# Refining a Minibinder Against a Bacillota Macro Domain

The target is a macro domain-containing protein from Bacillota, and the sequence shown may be only one domain of it. Macro domains are best known for binding ADP-ribose. The binder is a 66-residue minibinder. Every structure and every binding outcome below is computed, not measured.

Target sequence: MDIRFVKGNIFELQSDAILYFIENSLLEENSKKLVEKAGERILEPLTKISGIEKGECKIIPAFNLISDYVILANLPENLKDYNKNIFKNLIYNVFCEMKKFEIHSLNIDYSFLTEKYSSEFVNLINEVIDEKSLRISDFLVFMCKS

Starting binder sequence: MTRQEMIDLFEENLDEYVEAAKRIMDENDLEAWEAWQIFVEAVARNPGRRPRRRPRNYRDFLAELQ

Structure prediction before any mutation:
Amino acid sequence: MDIRFVKGNIFELQSDAILYFIENSLLEENSKKLVEKAGERILEPLTKISGIEKGECKIIPAFNLISDYVILANLPENLKDYNKNIFKNLIYNVFCEMKKFEIHSLNIDYSFLTEKYSSEFVNLINEVIDEKSLRISDFLVFMCKS
Amino acid sequence: MTRQEMIDLFEENLDEYVEAAKRIMDENDLEAWEAWQIFVEAVARNPGRRPRRRPRNYRDFLAELQ
């Protein structure tokens, strides 16, 4: 696996998929920017997905984005105690979706995650990679600094 | 049809996936992106039975349906 720190936001960098974070509701303030960037057609899958629990992710087409897919993810509030495992399971689930859909590159909002969790989240991602033997995978992860 | 039955239909028709997708969409009132995800699941469950002409992504799949 190749992890690169790049300048830019997740919507501007060419990749196969973007990781887009939601909180408890899919169609409120959290999805507004996604709809603006992807166009109104993305509302069809967004309205049909009834919800995404913490630690869960769901993949949808990216429509008018330059990427092919959006992976929607519901983050834990923090990385304390059991929430570390929730986050690690979420990251593993994201990598599993990438394998299933033959996605080879992913944009992650590094600035947002650093503000929410500090840089500790990078260590947890590396733990998932080691524990699940993903170092040899052909994934390219862009840590986007905006 | 159930999700499993739709997966089974794709598994039985991997090389004729366009016809299978159209049938699934029509009979279950599904959108193309839903049929795509079911097709991807069927392919993922059968690594030794890849279709000869697999679309690279959803855009290519959608173009074949049009």

In the starting model, the binder's helix 3 carries much of the interface. Its Trp33 rests on the target's Pro45, Lys48 and Pro61. Along the same helix, Glu34 pairs with Lys48, Trp36 hydrogen-bonds to Tyr69, the Gln37 side chain hydrogen-bonds to the backbone of Ile59, Val40 lies against Lys100 and Phe101, and Glu41 pairs with Lys100. Beyond the helix, Arg50 and Arg54 form salt bridges with Glu102, Asn57 meets Asp68, Tyr58 covers Pro61, and Arg59 reaches the stretch from Phe63 to Asp68.

Each round tests one or more replacements on the reference, meaning the best design so far. A variant predicted to bind better becomes the new reference; otherwise the reference stays.

## Round 1: E41R/Y58D

Both replacements alter charge. In the reference, Glu41 on helix 3 forms a salt bridge with the target's Lys100, and Tyr58 on helix 4 packs against Pro61.

The predicted effect of E41R/Y58D on binding is unfavorable, so the reference stays. The model gives no reliable pose, so new contacts can't be read. Arginine would put positive charge near Lys100, a likely problem, but the pair doesn't show which replacement matters more.

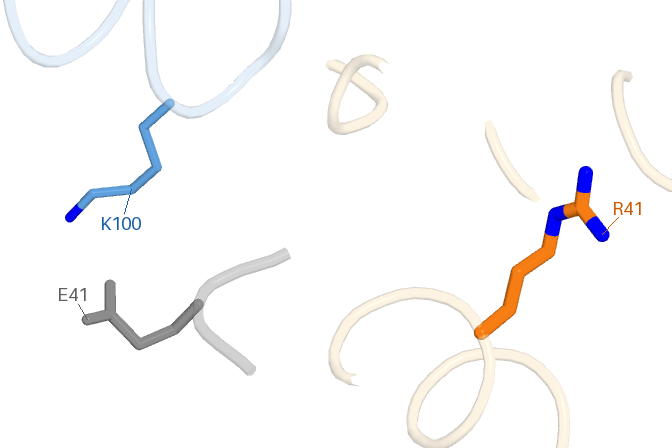
E41R, with the old side chain in gray, the new one in orange and the target's Lys100 in blue, laid onto the earlier design's pose. Only one of the repeated predictions is pictured each time, with dashes for its possible hydrogen bonds; the text goes by what most predictions agree on, which may be fewer bonds.

## Round 2: E41L

Glu41 is replaced again, this time alone and by an uncharged, greasy side chain. The residue at stake is still the partner of the target's Lys100.

So here's the deal with the E41L variant: it is predicted to bind the target worse. The reference is unchanged. Again there is no trustworthy pose, but leucine cannot form a salt bridge with Lys100, and that loss plausibly contributes.

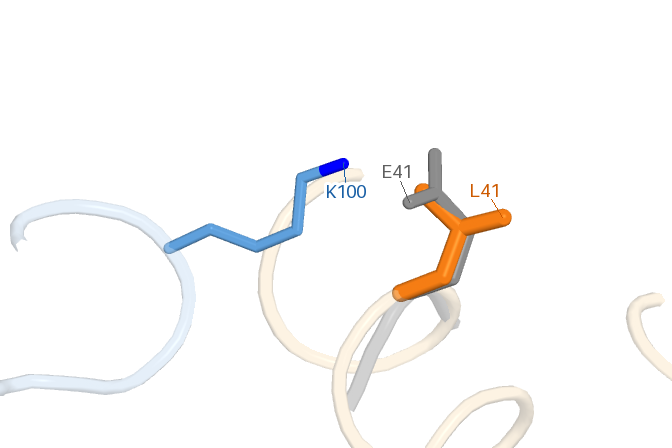
E41L beside the target's Lys100, laid onto the earlier design's pose.

## Round 3: Q37S/R54P

Gln37 sits mid-helix 3, where its side chain hydrogen-bonds to the backbone of the target's Ile59. Arg54, in a loop, packs against Glu102 and forms a salt bridge with it. Serine is shorter than glutamine, and proline carries no charge.

Computed Q37S/R54P against the reference: the prediction is negative for binding, and the reference stays. The new interface isn't modelled with confidence. Losing arginine's charge opposite Glu102 may hurt, though the shorter residue 37 could matter as well.

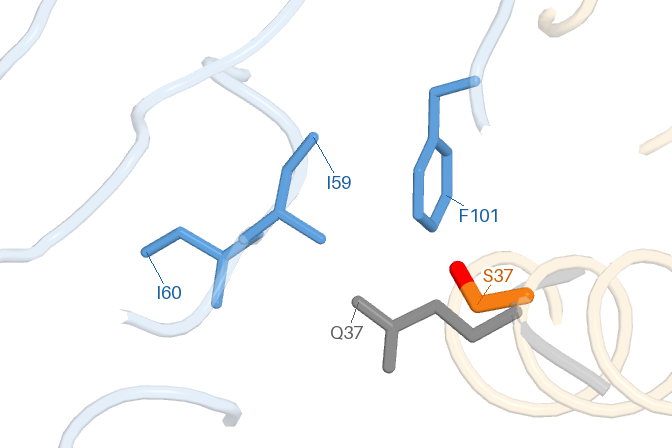
Q37S near the target's Ile59, Ile60 and Phe101, laid onto the earlier design's pose.

## Round 4: E31Q/A44S

Glu31, in the loop before helix 3, lies close to the target's Glu44, a residue of like charge. Ala44, further along the helix, makes only slight contact with Lys100. Both replacements are close in size to the originals.

The predicted effect of E31Q/A44S on binding is favorable, and this variant becomes the reference. Gln31 now packs against Glu44 and Lys48, while Ser44 touches Lys100 as lightly as alanine did. Relief of the repulsion at Glu44 is a reasonable explanation, but the two replacements were not separated.

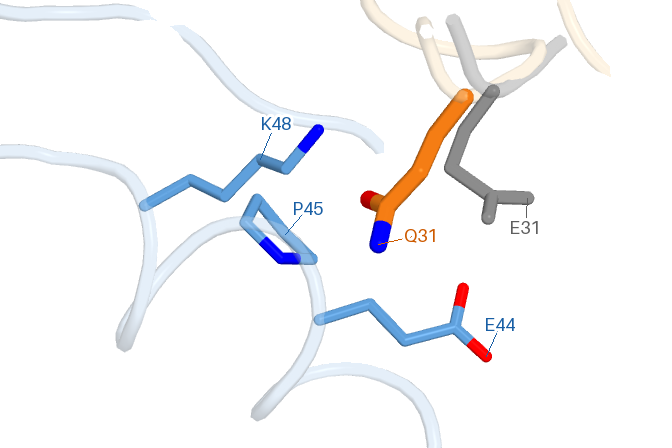
E31Q beside the target's Glu44, Pro45 and Lys48.

## Round 5: E34P

Glu34 on helix 3 packs against the target's Lys48 and forms a salt bridge with it. Proline replaces it.

So here's the deal with the E34P variant: it is predicted to bind the target far worse. The reference stays. No dependable pose emerges. Proline removes the charge that pairs with Lys48 and also tends to disrupt helices, so either effect could contribute.

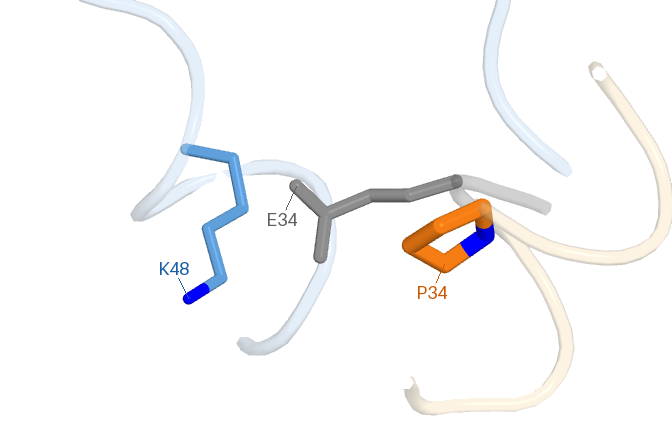
E34P beside the target's Lys48.

## Round 6: N57Y/R59H

Asn57 packs against the target's Asp68. Arg59, on helix 4, forms a salt bridge with Asp68, and its side chain hydrogen-bonds to the backbone of Phe63, Leu65 and Ser67. The replacements are a larger aromatic and a shorter ring.

Computed N57Y/R59H against the reference: the prediction is negative for binding, and the reference remains. Tyr57 still packs against Asp68, but His59 has no lasting contact with the target. Trp33 gains contact with Lys58. Losing arginine's reach and charge is the likelier cause, though the pair leaves some doubt.

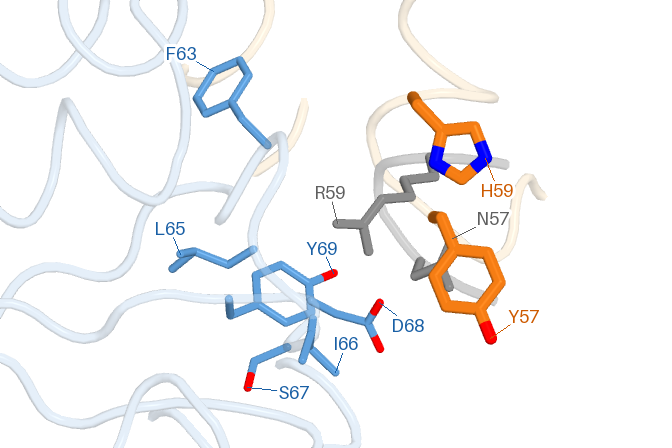
R59H and N57Y near the target's Phe63, Leu65, Ile66, Ser67, Asp68 and Tyr69.

## Round 7: E34H/R59Y

Two charged residues change together: Glu34, the partner of the target's Lys48, and Arg59, which holds Asp68 and the nearby backbone.

The predicted effect of E34H/R59Y on binding is unfavorable, and the reference stays. The model settles on no reliable pose. Each replacement removes a side chain whose charge complements the target, which may explain the result, but their shares can't be divided.

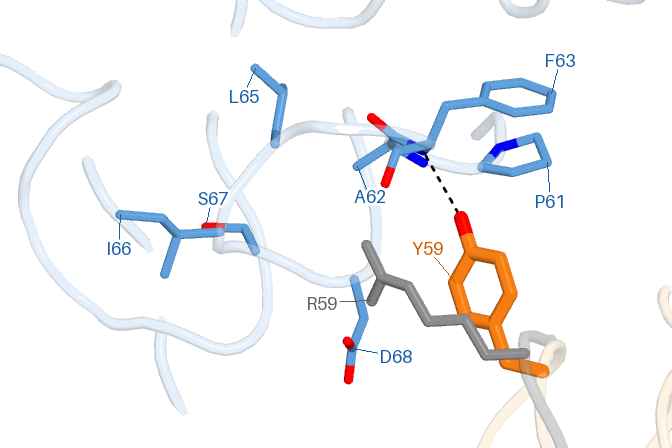
R59Y near the target's Pro61, Ala62, Phe63, Leu65, Ile66, Ser67 and Asp68.

## Round 8: Q37L

Gln37 returns, now replaced alone by leucine. The glutamine side chain hydrogen-bonds to the backbone of the target's Ile59 and packs against Phe101, so the replacement gives up a polar contact for a nonpolar side chain.

So here's the deal with the Q37L variant: it is predicted to bind the target far better, and it becomes the reference. Leu37 packs against Ile59, Tyr69 and Phe101. Trp33 also reaches Ile49, and the Ser44 side chain hydrogen-bonds to the backbone of Lys100. In exchange, Trp36 loses its hydrogen bond to Tyr69, Val40 leaves Lys100, and Glu41 keeps packing against Lys100 without the salt bridge. A nonpolar side chain probably suits this largely hydrophobic patch.

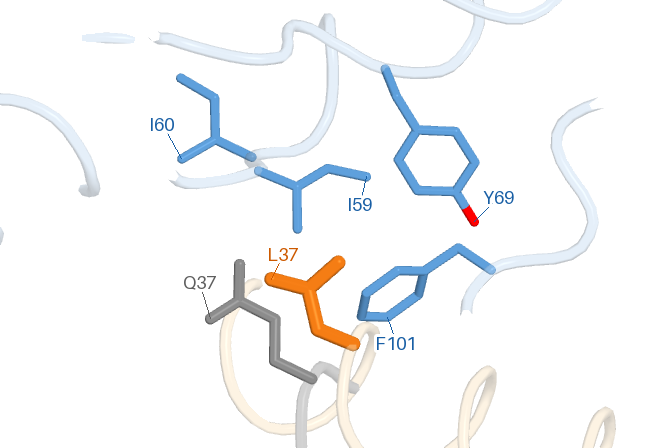
Q37L among the target's Ile59, Ile60, Tyr69 and Phe101.

## Round 9: W33F/R54H

Trp33 packs against the target's Pro45, Ile49, Ile60 and Pro61, while Arg54 holds a salt bridge with Glu102. Phenylalanine keeps an aromatic ring but a smaller one; histidine is shorter than arginine.

Computed W33F/R54H against the reference: the prediction is strongly negative for binding. The reference stays. Phe33 keeps only Pro45 and Pro61, His54 has no lasting contact, and the whole pose shifts. Glu34 and Leu37 lose packing, although Glu41 regains its salt bridge with Lys100. The smaller ring probably fills the site less well, but R54H may contribute too.

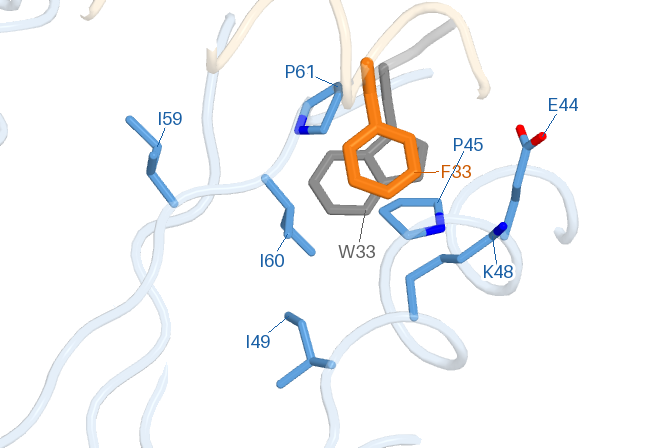
W33F near the target's Glu44, Pro45, Lys48, Ile49, Ile59, Ile60 and Pro61.

## Round 10: L30E

Leu30, in the loop before helix 3, only grazes the target's Lys48. Glutamate would bring negative charge to the neighborhood of that lysine.

The predicted effect of L30E on binding is strongly unfavorable, so the reference stays. There is no confident new pose, and the slight contact made by Leu30 doesn't explain so large a drop.

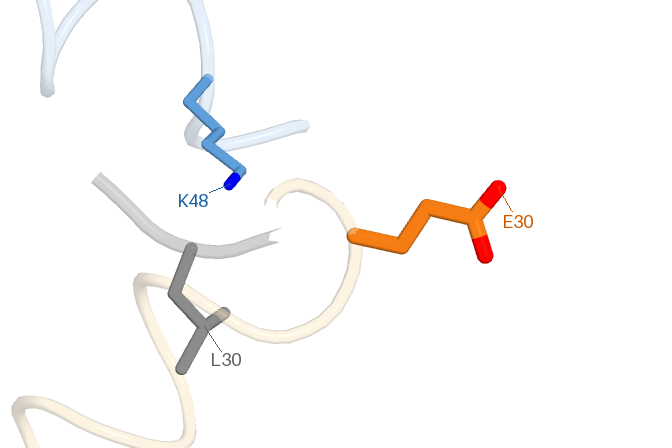
L30E near the target's Lys48, laid onto the earlier design's pose.

## Round 11: L62T

Leu62, on helix 4, has only marginal contact with the target's Arg41. Threonine is smaller and more polar.

So here's the deal with the L62T variant: it is predicted to bind the target about the same. The reference is kept. Thr62 makes no lasting contact, which fits a position that contributed little to begin with.

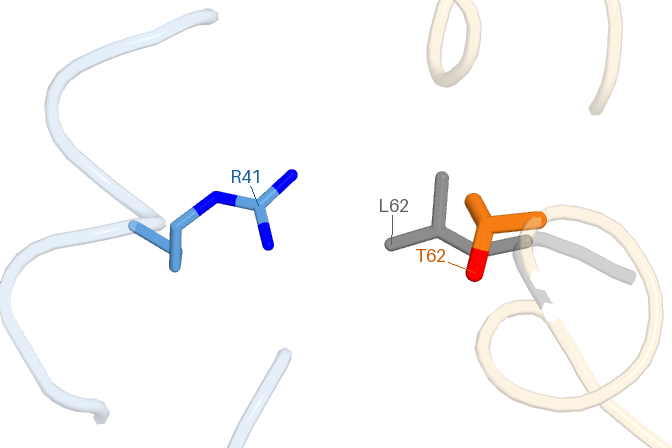
L62T near the target's Arg41.

## Round 12: Y17R/V40A

Tyr17, on helix 2, has no lasting contact with the target. Val40, on helix 3, packs against Phe101. One replacement adds charge away from the modelled contacts; the other trims a side chain within them.

Computed Y17R/V40A against the reference: the prediction is positive for binding, and the variant becomes the reference. Arg17 still touches nothing lasting, and Ala40 still packs against Phe101. Trp36 regains its hydrogen bond to Tyr69 and packs there too. The smaller residue 40 may give the helix room to settle, but neither replacement can be credited alone.

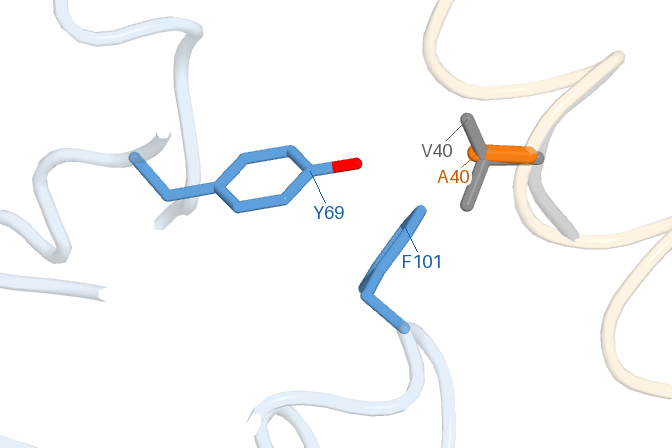
V40A near the target's Tyr69 and Phe101.

## Round 13: W36V

Trp36 both hydrogen-bonds to and packs against the target's Tyr69. Valine is much smaller and has no polar group in its side chain.

The predicted effect of W36V on binding is unfavorable, and the reference stays. Val36 makes no lasting contact. Trp33 gains Glu44, and Leu37 gains Ile60 and Pro61, but Ser44, Arg54 and Tyr58 each lose a contact. Valine is probably too small to replace what tryptophan does at Tyr69.

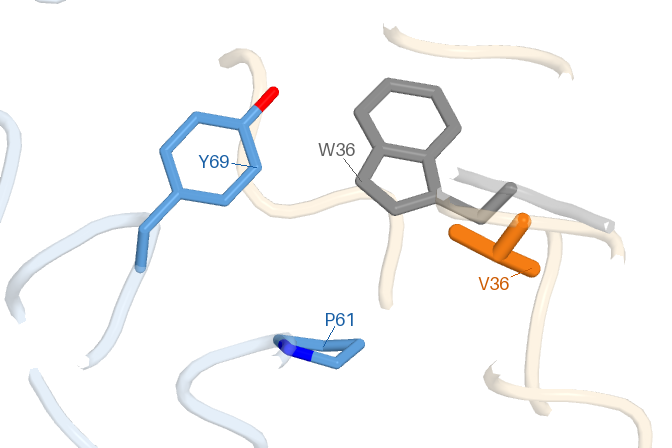
W36V near the target's Pro61 and Tyr69.

## Round 14: Q31E/S44A

These replacements restore the starting residues at both positions. Gln31 packs against the target's Lys48; Ser44 packs against Glu102, and its side chain hydrogen-bonds to the backbone of Lys100.

So here's the deal with the Q31E/S44A variant: it is predicted to bind the target about the same, and the reference is kept. Glu31 still packs against Lys48 but again sits near like-charged Glu44. Ala44 packs against Phe101 and Glu102 without the hydrogen bond. Trp36 trades its hydrogen bond to Tyr69 for packing on Pro61. Gains and losses may roughly cancel.

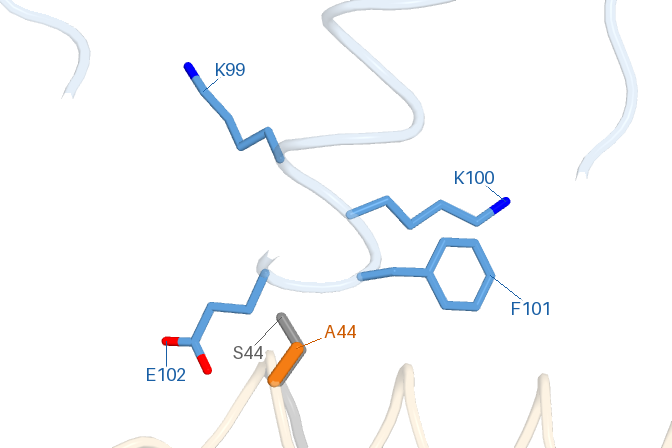
S44A near the target's Lys99, Lys100, Phe101 and Glu102.

## Round 15: W33N

Trp33 is replaced alone. It packs against the target's Pro45, Lys48, Ile49, Ile60 and Pro61, and asparagine is both smaller and polar.

Computed W33N against the reference: the prediction is strongly negative for binding. The reference stays. Asn33 packs against Pro61 and Tyr69, its side chain hydrogen-bonds to the backbone of Asp68, and its own backbone hydrogen-bonds to Tyr69. These polar contacts apparently don't make up for the lost hydrophobic surface.

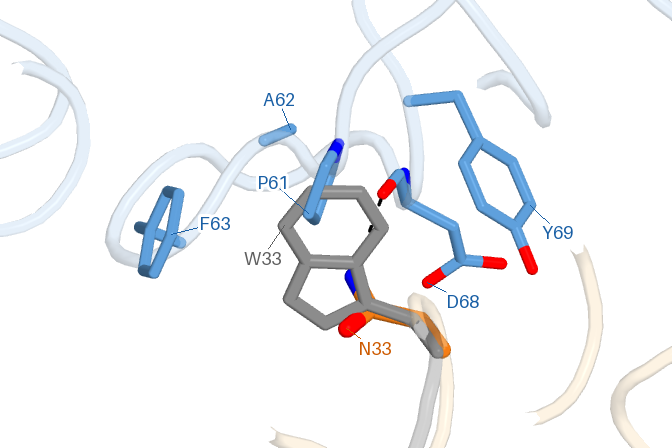
W33N near the target's Pro61, Ala62, Phe63, Asp68 and Tyr69, with the old binder laid onto the new pose.

## Round 16: R59K

Arg59 now hydrogen-bonds to the target's Asn64. Lysine keeps the positive charge but has a different end group.

The predicted effect of R59K on binding is null, and the reference is kept. Lys59 makes no lasting contact, so the hydrogen bond to Asn64 seems to add little in this setting.

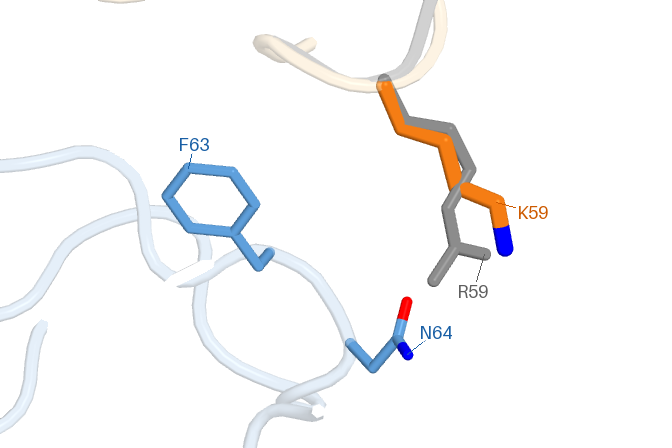
R59K near the target's Phe63 and Asn64.

## The final design

The best design is the one from round 12. It carries Y17R, E31Q, Q37L, V40A and A44S, and is predicted to bind far better than the start.

Final binder sequence: MTRQEMIDLFEENLDERVEAAKRIMDENDLQAWEAWLIFAEAVSRNPGRRPRRRPRNYRDFLAELQ

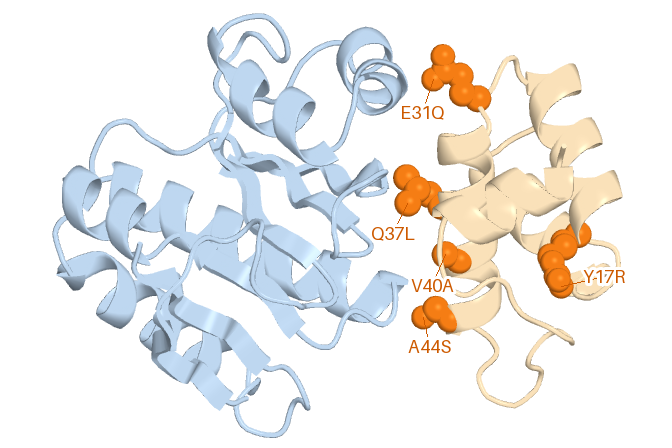
The whole final complex, with the target in pale blue, the binder in pale orange and the side chains that differ from the start as orange spheres.

## What this target wants from a binder

The predictions favor a helix that presents large hydrophobic side chains to the target's Pro45, Ile49, Ile59, Ile60, Pro61, Tyr69 and Phe101. Position 33 calls for tryptophan: asparagine alone is predicted to be far worse, and phenylalanine also fares badly, though alongside R54H. Position 36 favors tryptophan over valine at Tyr69. Position 37 favors leucine, the clearest single gain. Alanine is accepted at position 40, but its own benefit is unproven.

Around that core, charge should complement the target. Glutamate at 34 suits Lys48, and proline there is best avoided. Glutamate at 41 was favored over leucine near Lys100 in the starting design, even though its salt bridge is absent from the final model. Arginine at 54 fits Glu102, but it was only ever replaced alongside another residue. At 59, lysine does as well as arginine in the later design, while histidine and tyrosine appear only in weaker pairs.

Some positions offer less guidance. Residues 31 and 44 helped as a pair early on, yet reverting both later changed little. Position 62 tolerates threonine. Leucine at 30 is worth keeping, although its contacts don't show why.